# Designing a minibinder against a Halobaculum tautomerase

The target is a tautomerase enzyme from Halobaculum, and the sequence shown may be one domain of it. The site is rich in acidic residues and takes in the loop from Ser9 to Asp13, the loop from Asp54 to Ser58, and a helix end running from Gly87 toward Ser91.

Target sequence: MPHLRFDLSAAVDDGERASFAAWVAETYADVMETGTDHVGVIVTESDPRLGRADEGDSVALVNADIRVGRSVEQRHELARRLTAELGDRFSVPEKFVYVVFTEHAGVDFVLGGDPLDGWDSGEASGDGPAGPGAAGTE

The binder has 65 residues and meets the site with two helices.

Starting design: SERERDERQYRKLYLNLIRTLERLRDLLADPDVNSPEIQLKIIRAVKYMITVTRKMIAILIRMAQ

Co-folded model of the target and the binder:
């Protein structure tokens, strides 16, 4: 359900961008106890600025547009994992990774022309990943 | 100008390279340097340095034209 957007001043080759995007989707699904089908990831090499950073510092600004209902603990765990991986892959200092979450009602997510509330009945049922919830797979 | 943008980008990449080298030095001095976790971090730092170096070389070639 989320869109995760990464604005990195770090150098990113195309293969590493794809690998990182795949890792983000899997990590989001693990932390939020959901599938990857609805996870959008954008990784952009740009010129993000952060007030505590100097001009040449490597900075990562991260916007996570997520559905309401994720706990504080889940959001903080995701932010911690994203911060560590950005450091490992792109040498972004931890102090220059800034993650902001924006929560939206489920009706405000539209995928394939349908609001997510219509999608939730198949995916969010008591059947989880082990159940017959194939309707939520894309 | 295009040359001024190239010079700014080169300086940014140079600073990124220096900071990555400093991080690599610290990883190599880590008491747990032989652990799989630290070894993976070392490999990733080296991969990033290669990426940065390639971009710096591309800028130098462009500026030499």
């Amino acid at each position: 359900m989320p869109h995760l957007r990464f604005d990195l001043s770090a150098a990113v080759d195309d293969g590493e961008r794809a690998s990182f995007a795949a890792w983000v989707a899997e990590t989001y699904a693990d932390v939020m106890e959901t599938g990857t089908d609805h996870v959008g990831v954008i990784v952009t090499e740009s010129d993000p600025r952060l007030g505590r950073a100097d001009e040449g510092d490597s900075v990562a600004l991260v916007n996570a547009d997520i559905r309401v209902g994720r706990s504080v603990e889940q959001r903080h765990e995701l932010a911690r994992r994203l911060t560590a991986e950005l450091g490992d892959r792109f040498s972004v200092p931890e102090k220059f990774v800034y993650v902001v979450f924006t929560e939206h009602a489920g009706v405000d997510f539209v995928l394939g022309g349908d609001p997510l509330d219509g999608w939730d009945s198949g995916e969010a049922s008591g059947d989880g990943p082990a159940g017959p919830g194939a309707a939520g797979t894309e | 100008s295009e040359r001024e943008r190239d010079e700014r980008q080169y300086r940014k990449l140079y600073l990124n390279l220096i900071r990555t080298l400093e991080r690599l030095r610290d990883l190599l001095a880590d008491p747990d340097v032989n652990s799989p976790e630290i070894q993976l971090k070392i490999i990733r730092a080296v991969k990033y340095m290669i990426t940065v170096t390639r971009k710096m070389i591309a800028i130098l070639i462009r500026m030499a034209q």

All structures and effects described here are computed predictions about the interface, not measurements. Each mutant is made from the best design so far, called the template, and compared with it. Edited residues always belong to the binder.

## Binder arginines and the acidic surface

What happens with glutamate in place of Leu13, lysine in place of Arg19 and aspartate in place of Arg44?

Result: This mutant is predicted to weaken binding greatly, and it has no reliable bound position. In the template, Arg44 on helix 2 forms salt bridges with the target's Glu85 and Asp88, which an aspartate would probably repel. The other edits may contribute too.

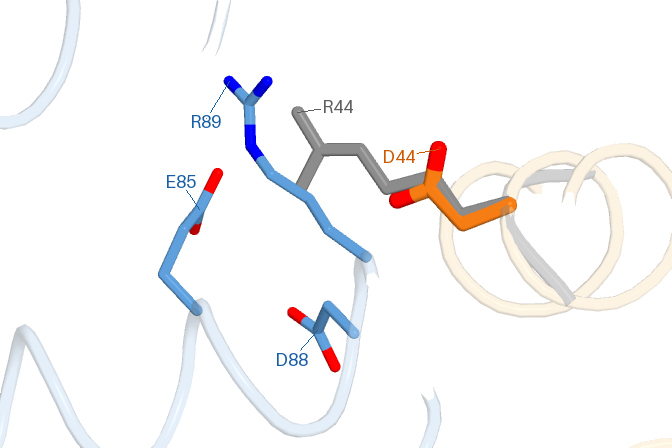
Aspartate in place of Arg44, overlaid on the earlier pose near target Glu85, Asp88 and Arg89, with the old side chain gray, the new one orange and target residues blue. Dashes in these pictures mark polar contacts in a single prediction; the text goes by what most predictions agree on, which may be fewer bonds.

What does glutamate in place of Arg44 do alone?

Result: It is predicted to be strongly deleterious. Again the binder cannot be placed with confidence, so this charge reversal is enough by itself. The likely cause is a negative side chain facing the target's carboxylates.

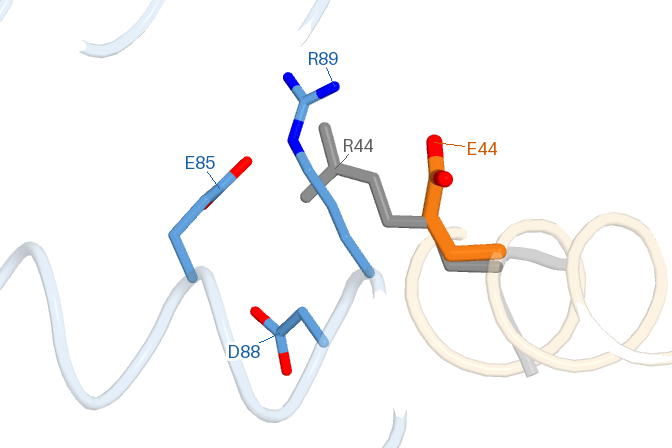
Glutamate in place of Arg44, with target Glu85, Asp88 and Arg89.

How does tyrosine in place of Arg19 fare?

Result: The edit is predicted to strengthen binding greatly, and the mutant becomes the template. This helix 1 position gives up its salt bridge to the target's Asp57 and instead lies against Ser91 and Pro93. Binder Arg23 also gains a hydrogen bond to target Ser91. Aromatic rings pack well on proline, which may be worth more here than an exposed ion pair.

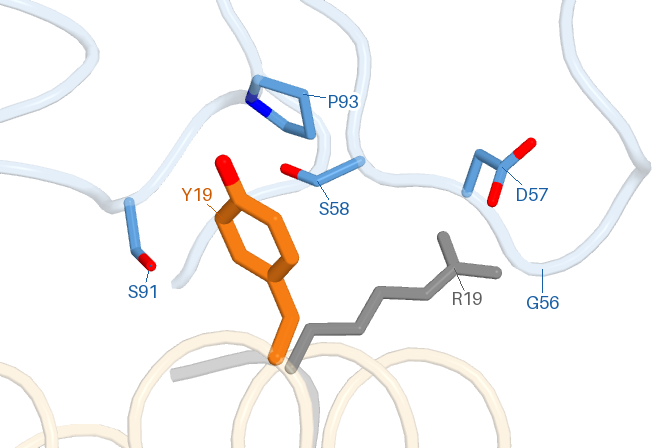
Tyrosine in place of Arg19, with target Asp57, Ser91 and Pro93.

## The Asp57 loop and the Asp88 helix

What comes of lysine in place of Leu15?

Result: The change is predicted to be neutral, so the template stays. Like leucine, the lysine rests on the target's Gly56, and it adds a salt bridge to Asp57 and a hydrogen bond to the Glu55 backbone. Binder Thr51 loses its hydrogen bond to target Asp13, perhaps offsetting these gains.

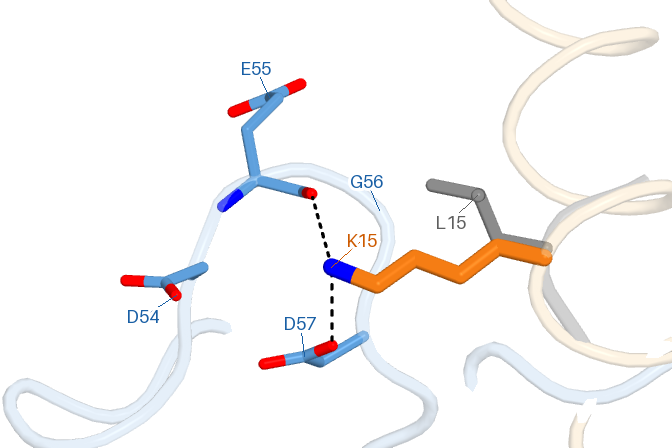
Lysine in place of Leu15, with target Glu55, Gly56 and Asp57.

What about leucine in place of Lys41?

Result: Binding is predicted to weaken sharply. Both side chains pack against the target's Asp88 from helix 2, though binder Arg44 stops doing so in the mutant. The contacts explain little of so large a drop; a positive charge near the acidic helix may matter even without a steady salt bridge.

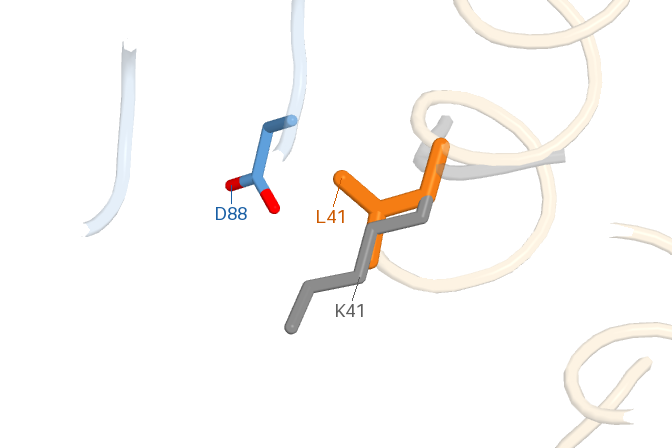
Leucine in place of Lys41, with target Asp88.

What follows from valine in place of Leu13, glutamine in place of Leu15 and leucine in place of Arg23?

Result: Together they are predicted to be highly deleterious, leaving no dependable model of the complex. Template Arg23 hydrogen-bonds to the target's Gly87 backbone and Ser91, which a leucine side chain cannot do. That is a plausible cause, though this mutant does not isolate it.

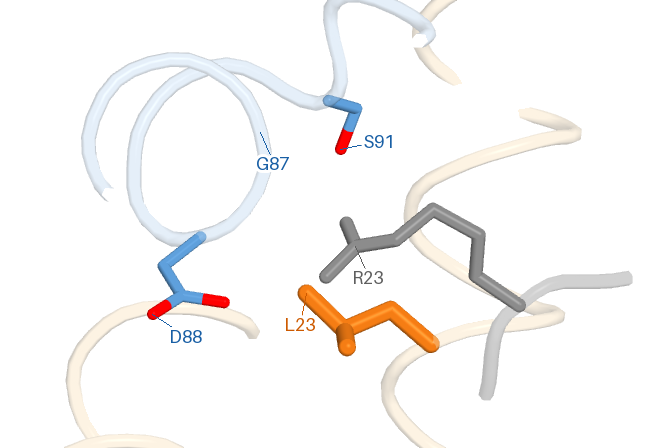
Leucine in place of Arg23, with target Gly87, Asp88 and Ser91.

What is the effect of tyrosine in place of Lys41?

Result: This edit is predicted to weaken binding greatly, and the binder finds no settled position. Tyrosine, like leucine, removes the positive charge beside the target's Asp88, and its rigid ring may also fit poorly.

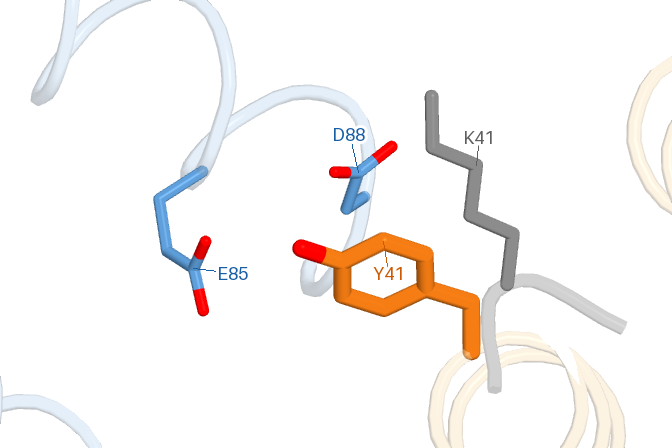
Tyrosine in place of Lys41, with target Glu85 and Asp88.

## Along helix 2 and its partners

What does arginine in place of Lys55 bring?

Result: It is predicted to be beneficial and is carried forward. Arginine keeps the packing on the target's Ala11 and the salt bridge to Glu45, while adding a hydrogen bond to the Val12 backbone. Its broad guanidinium group probably reaches several acceptors more easily than lysine's amine does.

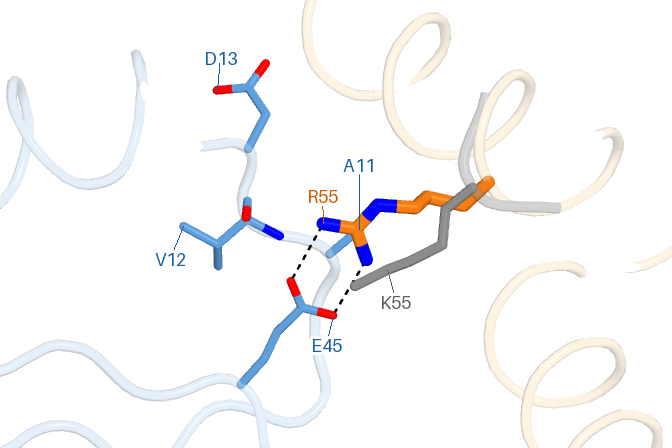
Arginine in place of Lys55, with target Ala11, Val12, Asp13 and Glu45.

What happens with histidine in place of Lys12, tryptophan in place of Leu13 and tryptophan in place of Tyr48?

Result: The combination is predicted to weaken binding. His12 trades a salt bridge with the target's Asp47 for hydrogen bonds to Ser9 and Ser58. Trp13, where leucine only grazed the target, packs on its Ala10 and Ala11. Trp48 keeps target Ala10 and Phe90 but loses Ser91 and Ala11, including a backbone hydrogen bond. The new contacts apparently do not repay the losses.

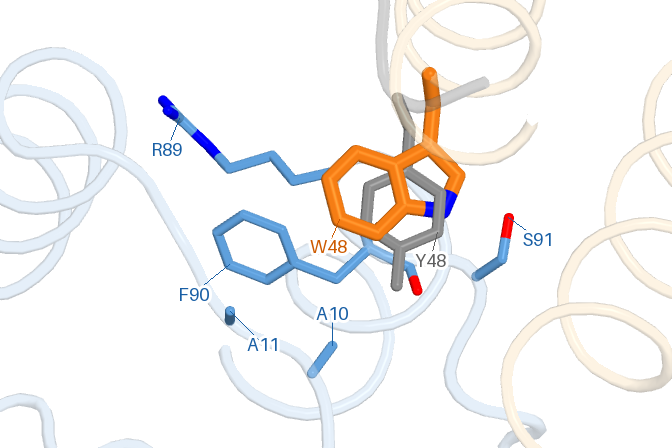
Tryptophan in place of Tyr48, with target Ala10, Ala11, Phe90 and Ser91.

How do lysine in place of Leu15, lysine in place of Glu22 and tryptophan in place of Arg44 fare together?

Result: They are predicted to strengthen binding, and all three enter the template. Lys15 again reaches the target's Asp57 and Glu55 backbone. Position 22 makes no lasting contact either way, although lysine may suit the acidic surroundings. Trp44 gives up the salt bridge to target Glu85 but keeps the packing on Asp88 and Arg89, without putting a like charge beside Arg89. That relief may help, but no mutant tests Trp44 alone.

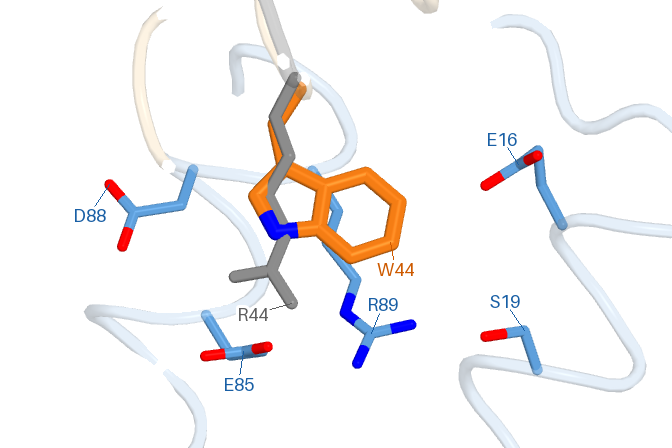
Tryptophan in place of Arg44, with target Glu85, Asp88 and Arg89.

What about arginine in place of Lys41, tyrosine in place of Lys47 and lysine in place of Arg54?

Result: This set is predicted to be deleterious. Arg41 gains a salt bridge to the target's Asp88, and position 54 has no regular partner before or after. Tyr47 exchanges a salt bridge to target Glu16 for packing on Glu16 and Asp13, with a hydrogen bond to the latter. Binder Thr51 and Arg55 both lose their hold on that aspartate, suggesting that the tyrosine displaces them.

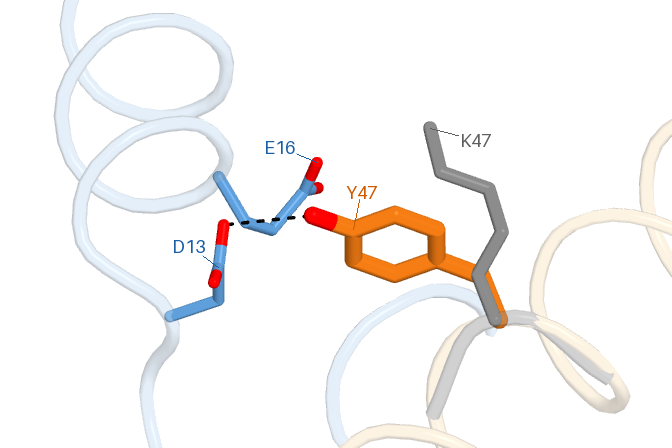
Tyrosine in place of Lys47, with target Asp13 and Glu16.

## The loops around Ala11 and Ser91

What comes of tyrosine in place of Lys12, glutamine in place of Tyr19 and lysine in place of Ala45?

Result: Binding is predicted to weaken considerably. Tyr12 hydrogen-bonds to the target's Ser9 and Ala10 but forfeits the Asp47 salt bridge. Gln19 leaves target Ser91 and Pro93 and merely brushes Asp57. Where alanine hardly reached the target, Lys45 bonds to Ser91 and the backbone of Gly87 and Asp88, while binder Arg23 loses those backbone bonds. The lost ring at 19 and competition with Arg23 are both plausible causes.

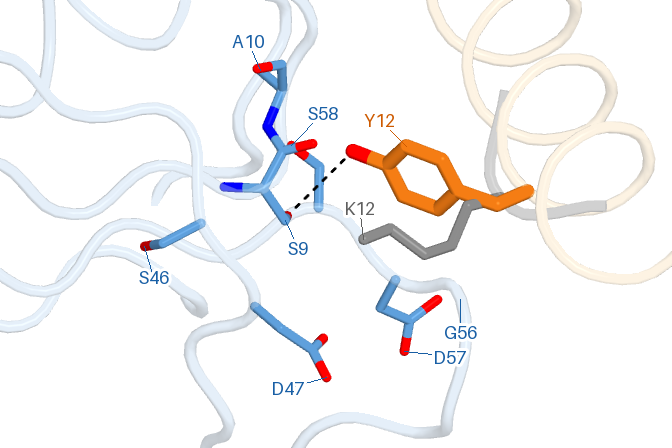
Tyrosine in place of Lys12, with target Ser9, Ala10, Asp47 and Gly56.

What follows from isoleucine in place of Lys15, arginine in place of Tyr19 and lysine in place of Arg55?

Result: The mutant is predicted to be strongly deleterious. Ile15 keeps only the packing on the target's Gly56, Arg19 touches Pro93 but not Ser91, and Lys55 loses its links to Val12 and Asp13. Binder Asn16 and Thr20 also lose contacts with target Ser91. The edits at 19 and 55 undo earlier predicted gains, which probably explains much of the drop.

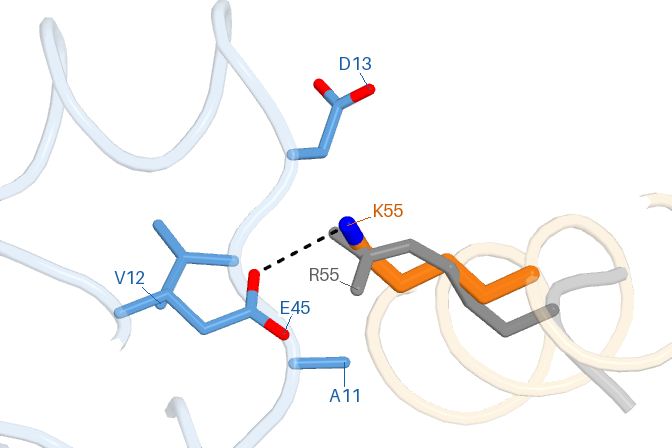
Lysine in place of Arg55, with target Ala11, Val12, Asp13 and Glu45.

What does histidine in place of Arg55 do?

Result: It is predicted to weaken binding. Histidine still packs on the target's Ala11 and hydrogen-bonds to Asp13, but the salt bridges to Asp13 and Glu45 and the bond to the Val12 backbone disappear. Shorter and mostly uncharged, it seems unable to span these partners.

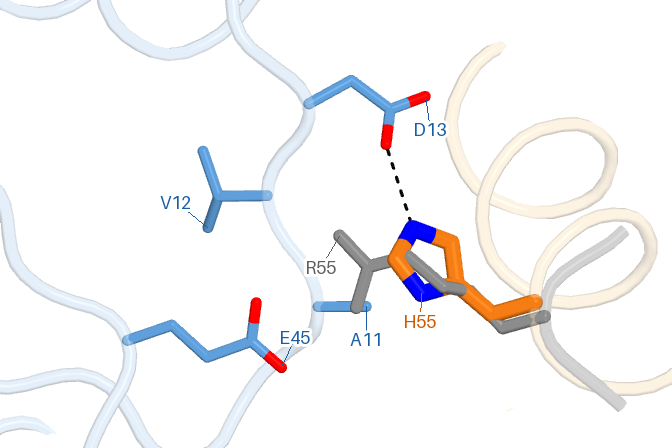
Histidine in place of Arg55, with target Ala11, Val12, Asp13 and Glu45.

And histidine in place of Tyr48?

Result: This edit is predicted to leave binding about the same, and it is not kept. Tyrosine covers the target's Ala10, Ala11, Phe90 and Ser91, whereas histidine packs only on Phe90 and bonds to its backbone. Elsewhere contacts with target Asp13 are lost, while binder Asn16 gains a hydrogen bond to target Ser58. The contacts do not fully explain this tolerance.

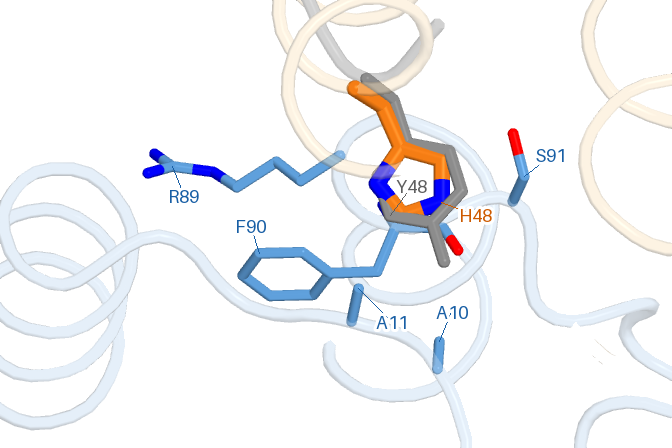
Histidine in place of Tyr48, with target Ala10, Ala11, Phe90 and Ser91.

## The Gly87 backbone and the rim of the site

How does methionine in place of Arg23 fare?

Result: It is predicted to weaken binding greatly. Methionine still lies against the target's Ser91 but cannot donate arginine's hydrogen bonds to that residue or to the backbone of Gly87 and Asp88. Binder Asn16 and Thr20 lose Ser91 contacts too. Carbonyls exposed at a helix end welcome positively charged donors, so packing alone is probably insufficient.

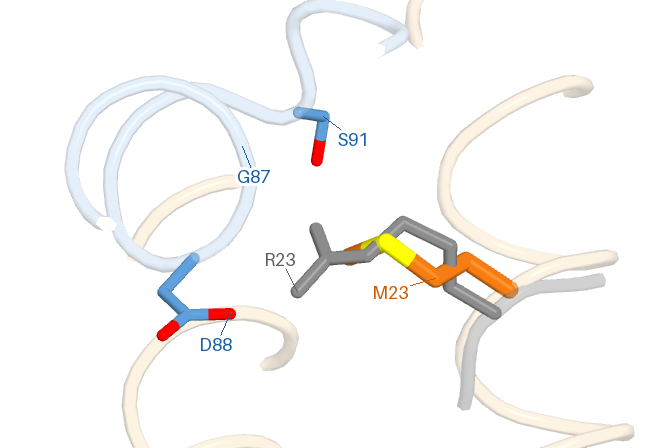
Methionine in place of Arg23, with target Gly87, Asp88 and Ser91.

What happens with leucine in place of Arg23, tyrosine in place of Arg54 and glutamate in place of Arg55?

Result: These edits are predicted to be severely deleterious, and no trustworthy binding arrangement emerges. Leucine removes the hydrogen bond donors at 23, and glutamate puts a negative charge where Arg55 paired with the target's Asp13 and Glu45. Either could be responsible, while Arg54 had no stable contact to lose.

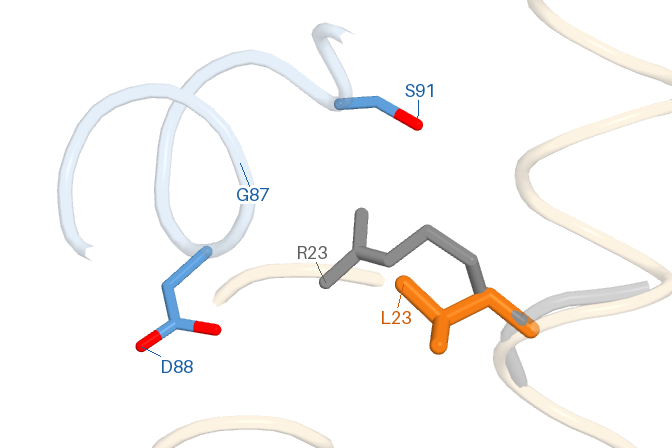
Leucine in place of Arg23, overlaid on the earlier pose near target Gly87, Asp88 and Ser91.

What about histidine in place of Asn16, histidine in place of Lys47 and lysine in place of Arg55?

Result: The trio is predicted to be neutral, leaving the template unchanged. His16 moves from the target's Ser91 backbone to bond with the Gly56 backbone and pack on Ser58. His47 touches target Glu16 without a salt bridge, and Lys55 retains only target Ala11 and Glu45. New contacts, including binder Trp44 against target Glu85, may balance the losses.

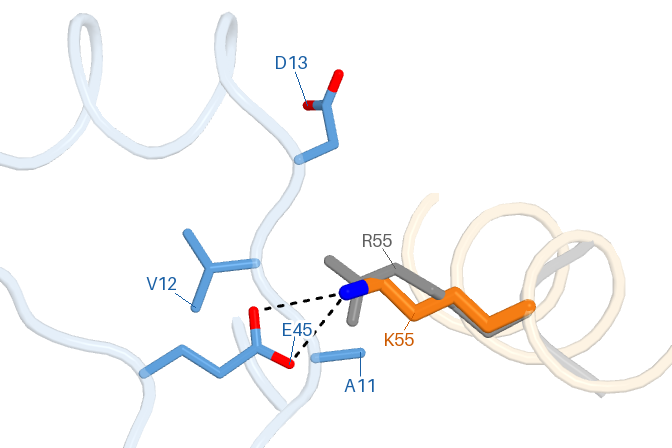
Lysine in place of Arg55, with target Ala11, Val12, Asp13 and Glu45.

What comes of tyrosine in place of Arg8, methionine in place of Lys15 and glutamine in place of Trp44?

Result: Binding is predicted to weaken. Tyr8, where arginine scarcely met the target, hydrogen-bonds to its Asp47 and Arg49 and packs on Glu55. However, Met15 loses lysine's polar bonds and only skims target Gly56, while Gln44 keeps Asp88 but loses Arg89. The losses at 15 and 44 seem to outweigh the added contacts.

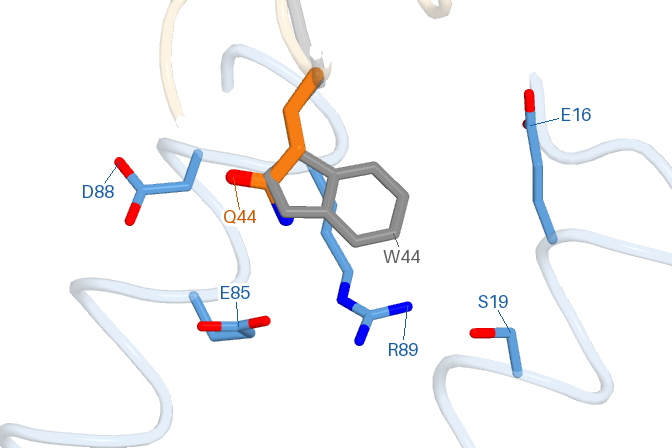
Glutamine in place of Trp44, with target Glu85, Asp88 and Arg89.

## The whole interface

The best design carries Lys15, Tyr19, Lys22, Trp44 and Arg55. Its interface is modelled with confidence, and it is predicted to bind far more strongly than the starting design.

Final design: SERERDERQYRKLYKNLIYTLKRLRDLLADPDVNSPEIQLKIIWAVKYMITVTRRMIAILIRMAQ

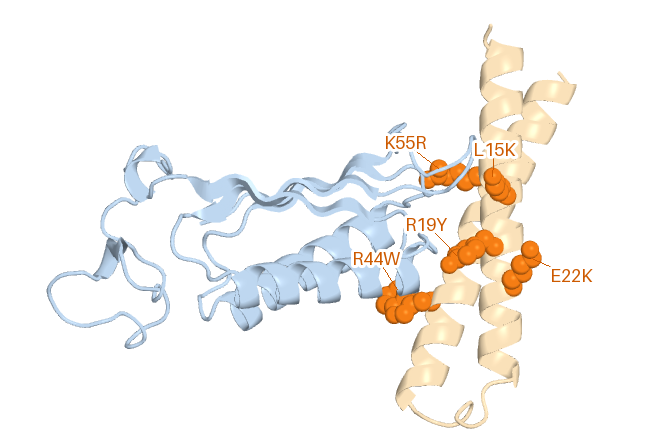
The final complex, with the target pale blue, the binder pale orange and side chains that differ from the start as orange spheres.

The predictions favor long, positively charged side chains facing this target's acids and exposed backbone. The clearest cases are binder Arg23 at the target's Gly87, Asp88 and Ser91, binder Lys41 beside target Asp88, and binder Arg55 among target Val12, Asp13 and Glu45. Binder Lys12, Lys15 and Lys47 pair with target Asp47, Asp57 and Glu16 respectively, though their individual value is less certain.

They also favor aromatic packing in particular places. Tyr19 on the target's Ser91 and Pro93 gives the largest predicted gain. Trp44 on target Asp88 and Arg89 is supported only in combination, and position 48 accepts tyrosine or histidine against target Phe90.

The predictions argue against acidic residues at 44 and probably 55, against uncharged hydrophobic replacements at 23 and 41, and against new side chains that appear to take over the target partners of Arg23, Thr51 or Arg55.